A minibinder for a bacterial PEGA domain-containing protein

The starting design was a helical minibinder of 93 residues, modelled against the strands and loops of a bacterial PEGA domain-containing protein.

Target sequence: MVNRSPRCACCVLLFTLALAGCPGPPKPRPRPVGELTIQCEPKTAEVFVDDRYQGTVAALRGRPLTLLVGSRRIELRQEGYFSSFHDVKIVRGVRQTISVVLRREPF

Starting binder: QQQLSGYYGLNQVALLAQMVSFEDFKRIAVEVLAEHGATAAELRELRRATSRRDLVRVIQRVTFLLQRRNGGDESIGDAIYRRLKARLRRAAQ

The two are predicted to dock like this:
């Protein structure tokens, strides 16, 4: 087996030169997420984003949710109260706040 | 950017719905939401409701989804309210 040839050495040099002399690979981009702070009364209300449970408003302790960019469906649900529904457009790197006071059902 | 229309209308619907049978409330809700373009799956959700509270929550959800699809029809609560009111008037005659 031929151990070395000028053609093999050229392939190694081209590979090395590509690493040293060319633009590197694109940087990994941050995840396309934004932040949503939910302020709600009562604080025992349950938060759902796209039908996924996120915890109670109290359990979030005022911390923002990190959500994928795009339109997100928010539901605030509490037994004895009408639910509140929101369509929120999450924008990359943007923090938004929604503030809601749930209304009691007459039942 | 829009709340569901109908905290005002939904509260009035819930108040009036206590004065009709649950089956009449469900039938009216199904009829109105079908007329406004609710899917077969959404109508099945309404029919599966077992209490007034559960039915109201499903009405809210379906109305919200309809607004996303149809560009914000805020008349659904009013339509349900009017049908409930008409049902009550017939029962009083």
């Amino acid at each position: 087996m031929v151990n070395r040839s000028p053609r093999c050495a050229c392939c190694v040099l081209l590979f090395t030169l590509a690493l040293a002399g060319c633009p590197g690979p694109p940087k990994p981009r941050p995840r396309p997420v934004g932040e949503l702070t939910i302020q709600c009364e009562p604080k025992t209300a349950e938060v759902f984003v796209d039908d996924r449970y996120q915890g109670t408003v109290a359990a979030l302790r005022g911390r923002p949710l990190t959500l994928l960019v795009g339109s997100r469906r928010i539901e605030l649900r509490q037994e004895g109260y009408f639910s509140s529904f929101h369509d929120v457009k999450i924008v990359r790197g943007v923090r938004q706040t929604i503030s809601v006071v749930l209304r009691r059902e007459p039942f | 950017q829009q709340q569901l229309s109908g905290y005002y209308g939904l509260n009035q619907v819930a108040l009036l719905a206590q004065m009709v049978s649950f089956e009449d409330f469900k039938r009216i809700a199904v009829e109105v939401l079908a007329e406004h373009g609710a899917t077969a799956a959404e109508l099945r959700e309404l029919r599966r409701a077992t209490s007034r509270r559960d039915l109201v929550r499903v009405i809210q959800r379906v109305t919200f989804l309809l607004q996303r699809r149809n560009g914000g029809d805020e008349s659904i609560g009013d339509a349900i309210y009017r049908r409930l009111k008409a049902r009550l008037r017939r029962a009083a005659q």

The binder's helix 1 lay against a nonpolar loop patch formed by target Phe82, Pro106 and Phe107. Helix 4 ran from that patch across target Phe85 and the charged residues around it. All structures, and every gain or loss in binding, were computed rather than measured. Each variant carried one or more swaps made in the template, meaning the best binder so far.

A14M replaced a helix 1 alanine nestled against target Phe82, Pro106 and Phe107. For this variant, the predicted strength of binding shrank. No reliable pose emerged, perhaps because methionine needed more room than the patch allowed.

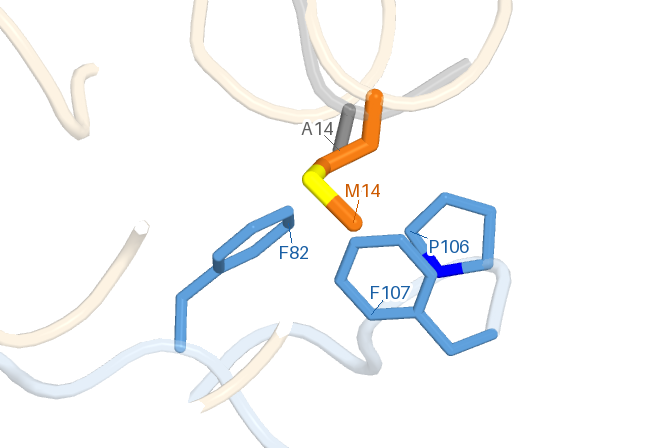
A14M laid onto the template's pose, with the old side chain gray, the new one orange, and target Phe82, Pro106 and Phe107 blue. The close-ups each come from a single predicted structure, whose polar contacts are dashed; the text follows the consensus of the predictions, so the two can differ.

Q60T changed a helix 4 glutamine that touched target Phe82, Ser83 and Phe85 and hydrogen-bonded to the Ser83 backbone. Computationally, this binder bound less favorably than the template. Its placement was uncertain, but the shorter threonine probably could not reach that backbone.

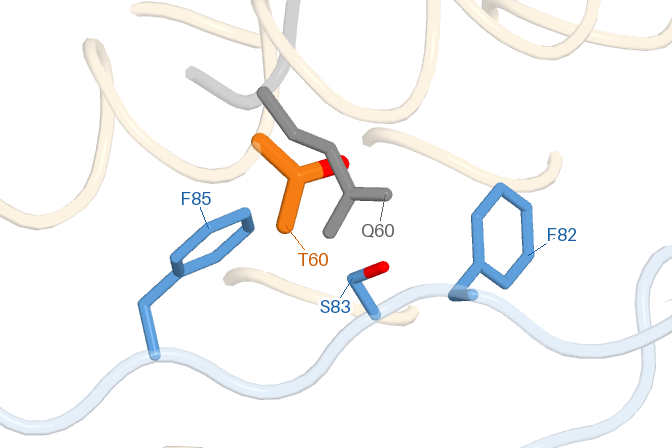
Q60T beside target Phe82, Ser83 and Phe85.

N11L exchanged a helix 1 asparagine resting on target Phe82. The computed outcome was strongly positive for binding. Leucine kept that contact and also reached target Pro106, suggesting that a hydrocarbon suited this greasy surface better than a polar amide. This variant became the template.

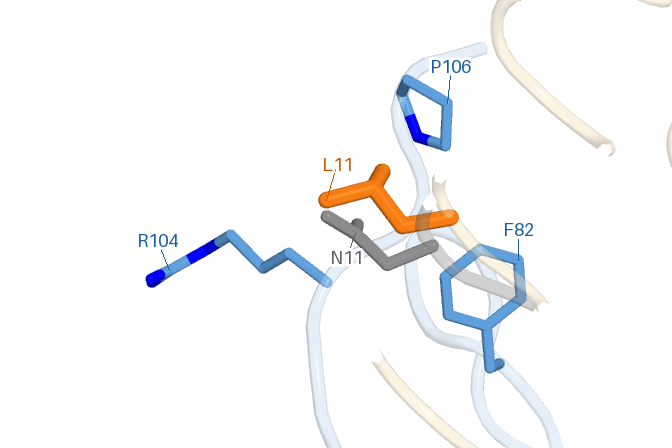
N11L with target Phe82, Arg104 and Pro106.

R52I and R57D removed two helix 4 arginines, which lay against target Phe107 and Arg77 respectively. Predicted binding was severely impaired, and no dependable pose was found. Aspartate might have seemed a natural partner for target Arg77, but target Glu75 was also nearby and could have repelled it. Neither swap was tested alone.

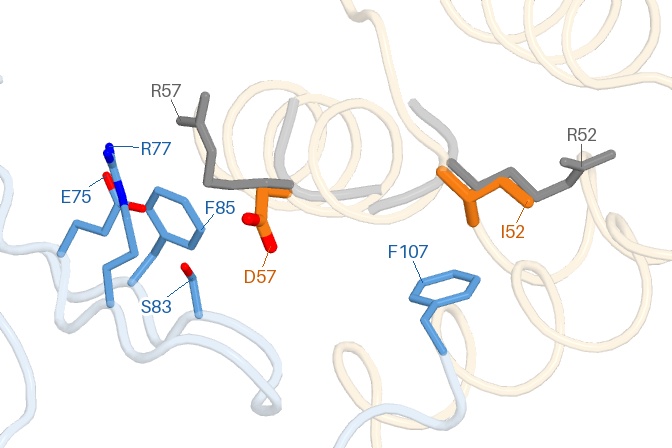
R52I and R57D laid onto the template's pose, near target Glu75, Arg77 and Phe107.

G72K put lysine in place of a binder loop glycine that had no lasting target contact. The expected strength of binding grew, and the swap was carried forward. Lysine found no stable partner either, so the contacts did not explain the gain.

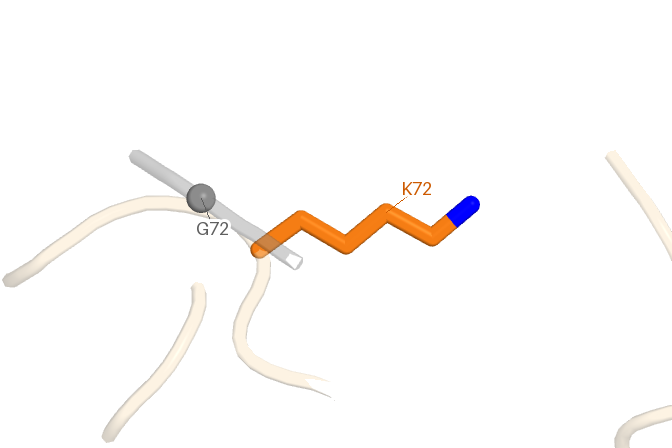
G72K, with no target residue close enough to draw.

Y7L replaced a helix 1 tyrosine touching target Phe82 and Arg103, while L65N replaced a helix 4 leucine touching target Arg73. In the model, this binder bound far less favorably than the template. Binder Leu7 kept both neighbors and Asn65 hydrogen-bonded to target Arg73, but binder Arg61 lost its salt bridge to target Asp51. That loss, or the missing aromatic ring, may have been responsible.

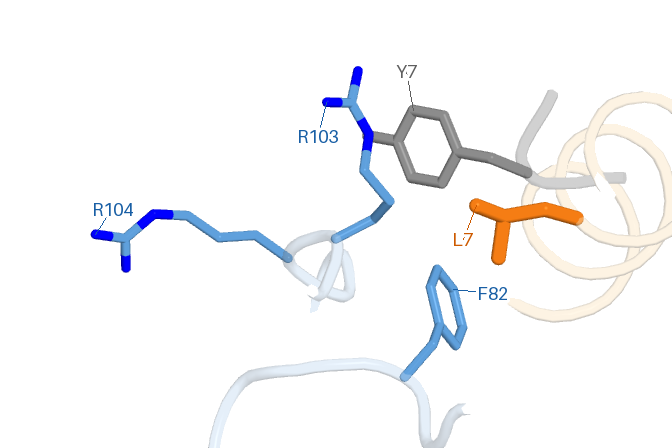
Y7L with target Phe82, Arg103 and Arg104.

G9S added a small side chain at a helix 1 position without regular target contact. The computed result was strongly negative for binding. Serine also stayed out of the interface, leaving the cause unclear, though crowding within the binder was one possibility.

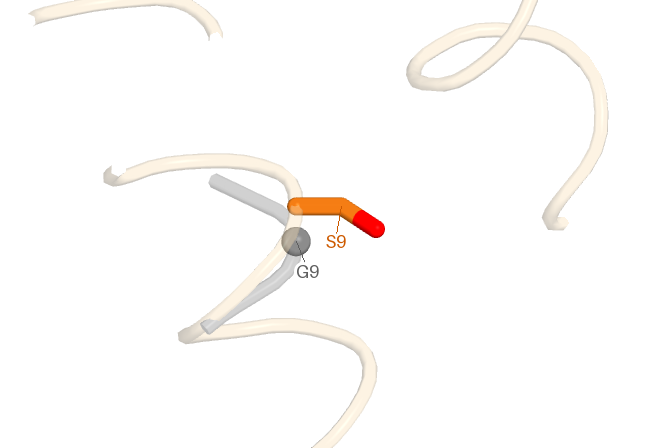
G9S, with no target residue within drawing range.

Q2W and A92L altered the binder's opening loop and helix 5, at positions that did not consistently meet the target. Predicted binding improved, and both swaps entered the template. Neither new residue made a lasting contact, so the benefit could not be explained or assigned to either.

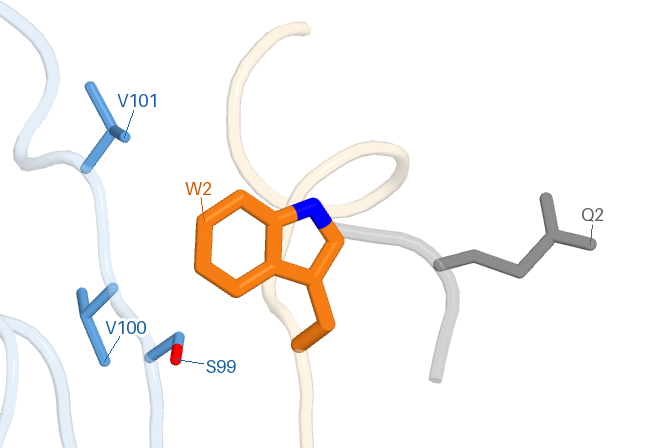
Q2W near target Ser99, Val100 and Val101, with the earlier binder laid onto the new pose.

V56Y and R57Y placed adjacent tyrosines on helix 4. The valine had touched target Phe82 and Phe107, while the arginine, beside target Arg77, now formed a salt bridge with target Glu75. Modelled binding strength fell sharply. Binder Tyr56 kept only target Phe82, and Tyr57 hydrogen-bonded to target Glu105 and the Ser83 backbone. The pose shifted, separating binder Leu10 from target Phe82 and binder Leu11 from target Pro106. The added bulk may have pried helix 1 partly off its patch.

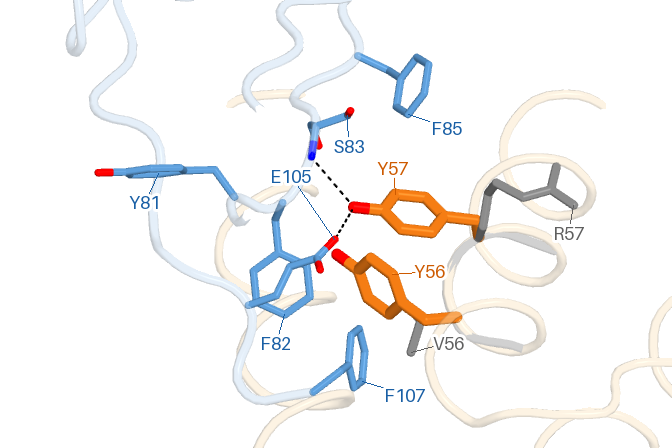
V56Y and R57Y among target Phe82, Ser83, Glu105 and Phe107, with the earlier binder laid onto the new pose.

L10F enlarged a helix 1 leucine lying on target Phe82, and R57Y again replaced the arginine facing target Glu75 and Arg77. Computationally, this binder compared unfavorably with the template. Binder Phe10 only grazed target Phe82, while Tyr57 hydrogen-bonded to both charged residues, and the binder's opening loop reached target His86 and Asp87. These additions apparently did not repay the looser packing and lost salt bridge.

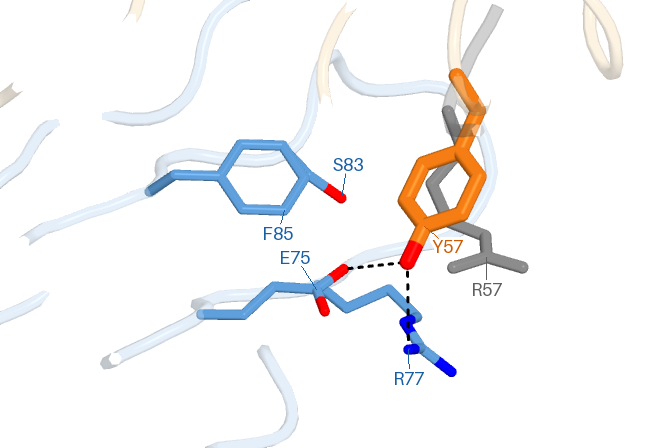
R57Y with target Glu75, Arg77, Ser83 and Phe85.

A14L returned to the alanine seated against target Phe82, Pro106 and Phe107. The calculated effect on binding was strongly negative, with no trustworthy pose. Together with A14M, this suggested a space too tight for large side chains, however hydrophobic.

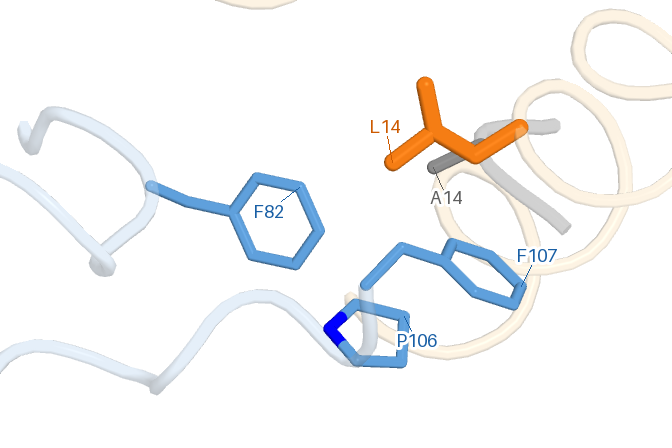
A14L beside target Phe82, Pro106 and Phe107.

Q3F changed a glutamine in the binder's opening loop that had no regular target partner. Predicted binding was essentially unchanged, and the template was kept. Phenylalanine found no partner either, and a new salt bridge from binder Lys72 to target Asp87 brought no evident benefit.

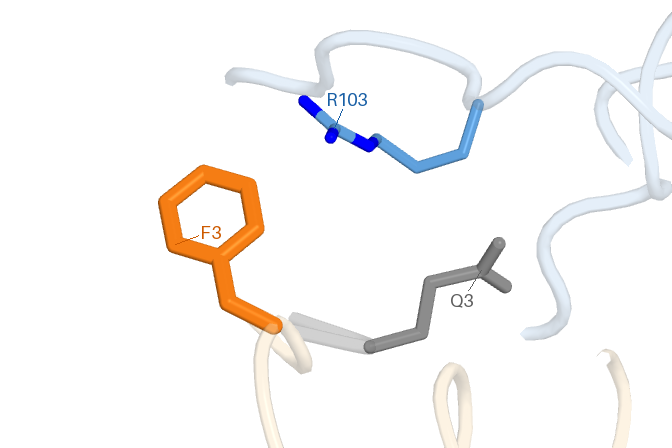
Q3F near target Arg103, with the earlier binder laid onto the new pose.

R61K and F64Y were conservative swaps on helix 4. The arginine had paired with target Asp51 and leaned on Phe85, and the phenylalanine had covered target Arg73, Phe85, His86 and Asp87. Expected binding strength dropped steeply. Both replacements kept those contacts, and tyrosine added hydrogen bonds to the target backbone at His86 and Asp87. However, binder Arg68 stopped packing against target Arg73 and Asp87, and binder Arg53 lost its hydrogen bond to the target Phe107 backbone. The local gain may have come at the expense of the wider fit.

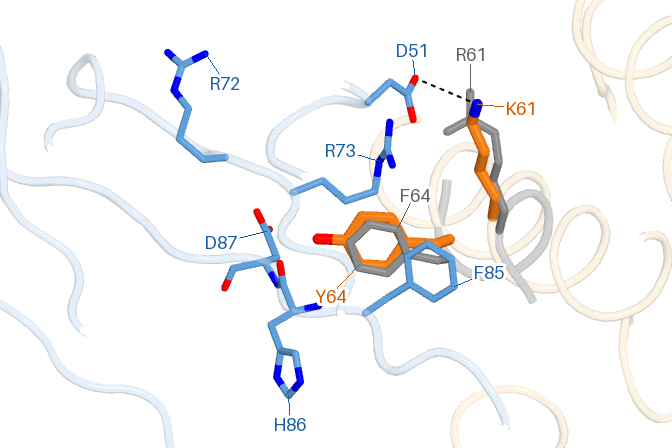
R61K and F64Y with target Asp51, Arg73, Phe85, His86 and Asp87.

R57V and R61A replaced the helix 4 arginines paired with target Glu75 and Asp51. This binder was computed to bind far less favorably than the template and could not be placed reliably. Small uncharged side chains could form neither salt bridge, which probably mattered.

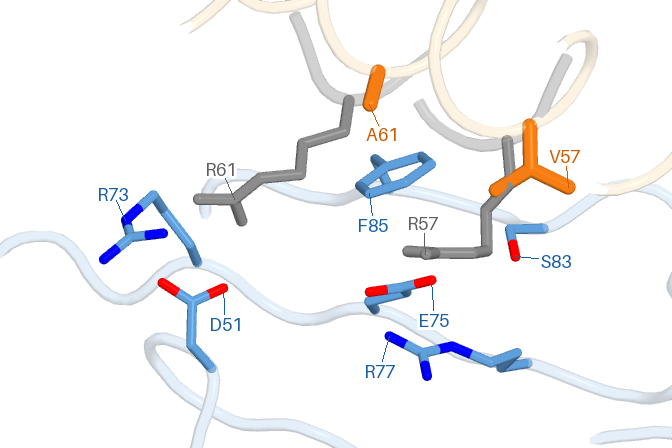
R57V and R61A laid onto the template's pose, near target Asp51, Glu75, Arg77 and Phe85.

Q3S shortened the binder loop glutamine that lacked a steady target partner. The modelled outcome was negative for binding. Serine was equally unengaged, so the contacts offered no explanation.

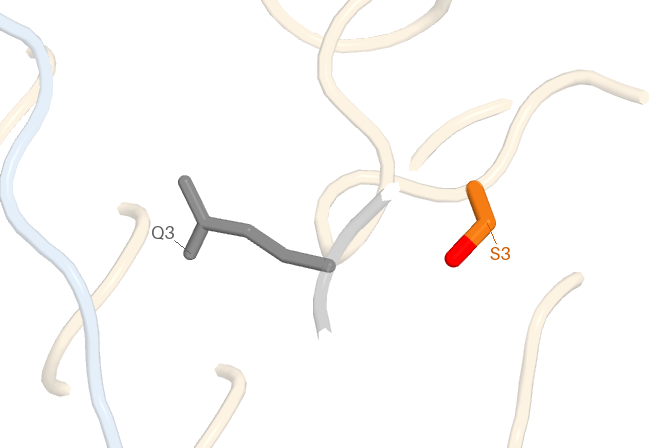
Q3S, with the earlier binder laid onto the new pose and no target residue near enough to draw.

R53Y and L65E both fell on helix 4. The arginine had held target Glu105 by a salt bridge and Phe107 by packing and a backbone hydrogen bond, while the leucine now only brushed target Arg73. Predicted binding was impaired. Binder Tyr53 met target Gln78, Glu79 and Glu105 but missed Phe107. Binder Glu65 formed a salt bridge with target Arg73, while binder Arg61 lost its own with target Asp51. The new charge pair seemingly could not replace those given up.

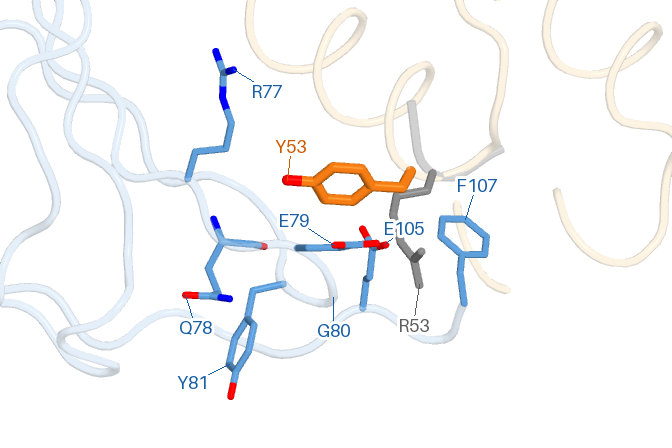
R53Y among target Gln78, Glu79, Glu105 and Phe107.

L10V and A14S changed two helix 1 residues touching target Phe82, the alanine also meeting target Pro106 and Phe107. The predicted strength of binding shrank greatly. Both new residues kept their neighbors, but binder Arg53 lost its hydrogen bond to the target Phe107 backbone. Burying serine's hydroxyl in a nonpolar patch may have been costly, though the shorter valine could also have contributed.

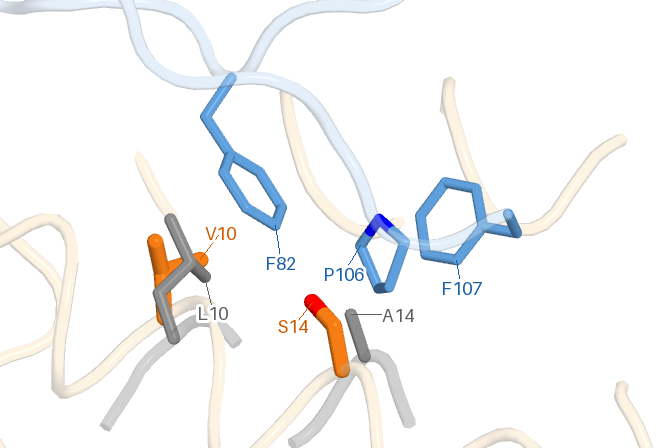
L10V and A14S with target Phe82, Pro106 and Phe107.

The best design overall carried Q2W, N11L, G72K and A92L. Its interface was modelled with confidence, and it was predicted to bind far better than the starting design.

Final binder: QWQLSGYYGLLQVALLAQMVSFEDFKRIAVEVLAEHGATAAELRELRRATSRRDLVRVIQRVTFLLQRRNGKDESIGDAIYRRLKARLRRALQ

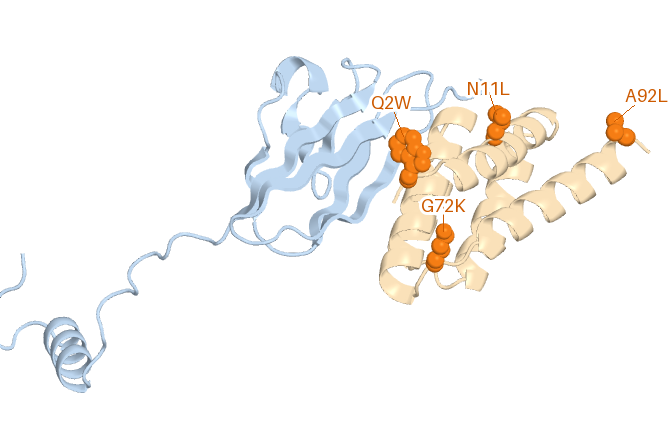
The final complex, with the target pale blue, the binder pale orange, and side chains that differ from the start as orange spheres.

Against target Phe82, Pro106 and Phe107, the predictions favored a close-fitting, largely nonpolar binder face: leucine at 11 and a small alanine at 14, supported by Tyr7, Leu10 and Val56. Along helix 4, they favored Gln60 reaching the target Ser83 backbone, Phe64 lying across the strands, and arginines at 53, 57, 61 and 68 to pair with target Glu105, Glu75, Asp51 and Asp87 respectively. Of these binder positions, only 11, 14 and 60 were tested singly, and 68 was never varied.

The predictions argued against bulk at binder position 14, and possibly polarity there, against serine at 3 or 9, and against trading established salt bridges or packing for new hydrogen bonds. They also favored binder Lys72 and the pair Trp2 and Leu92, for reasons the contacts did not reveal.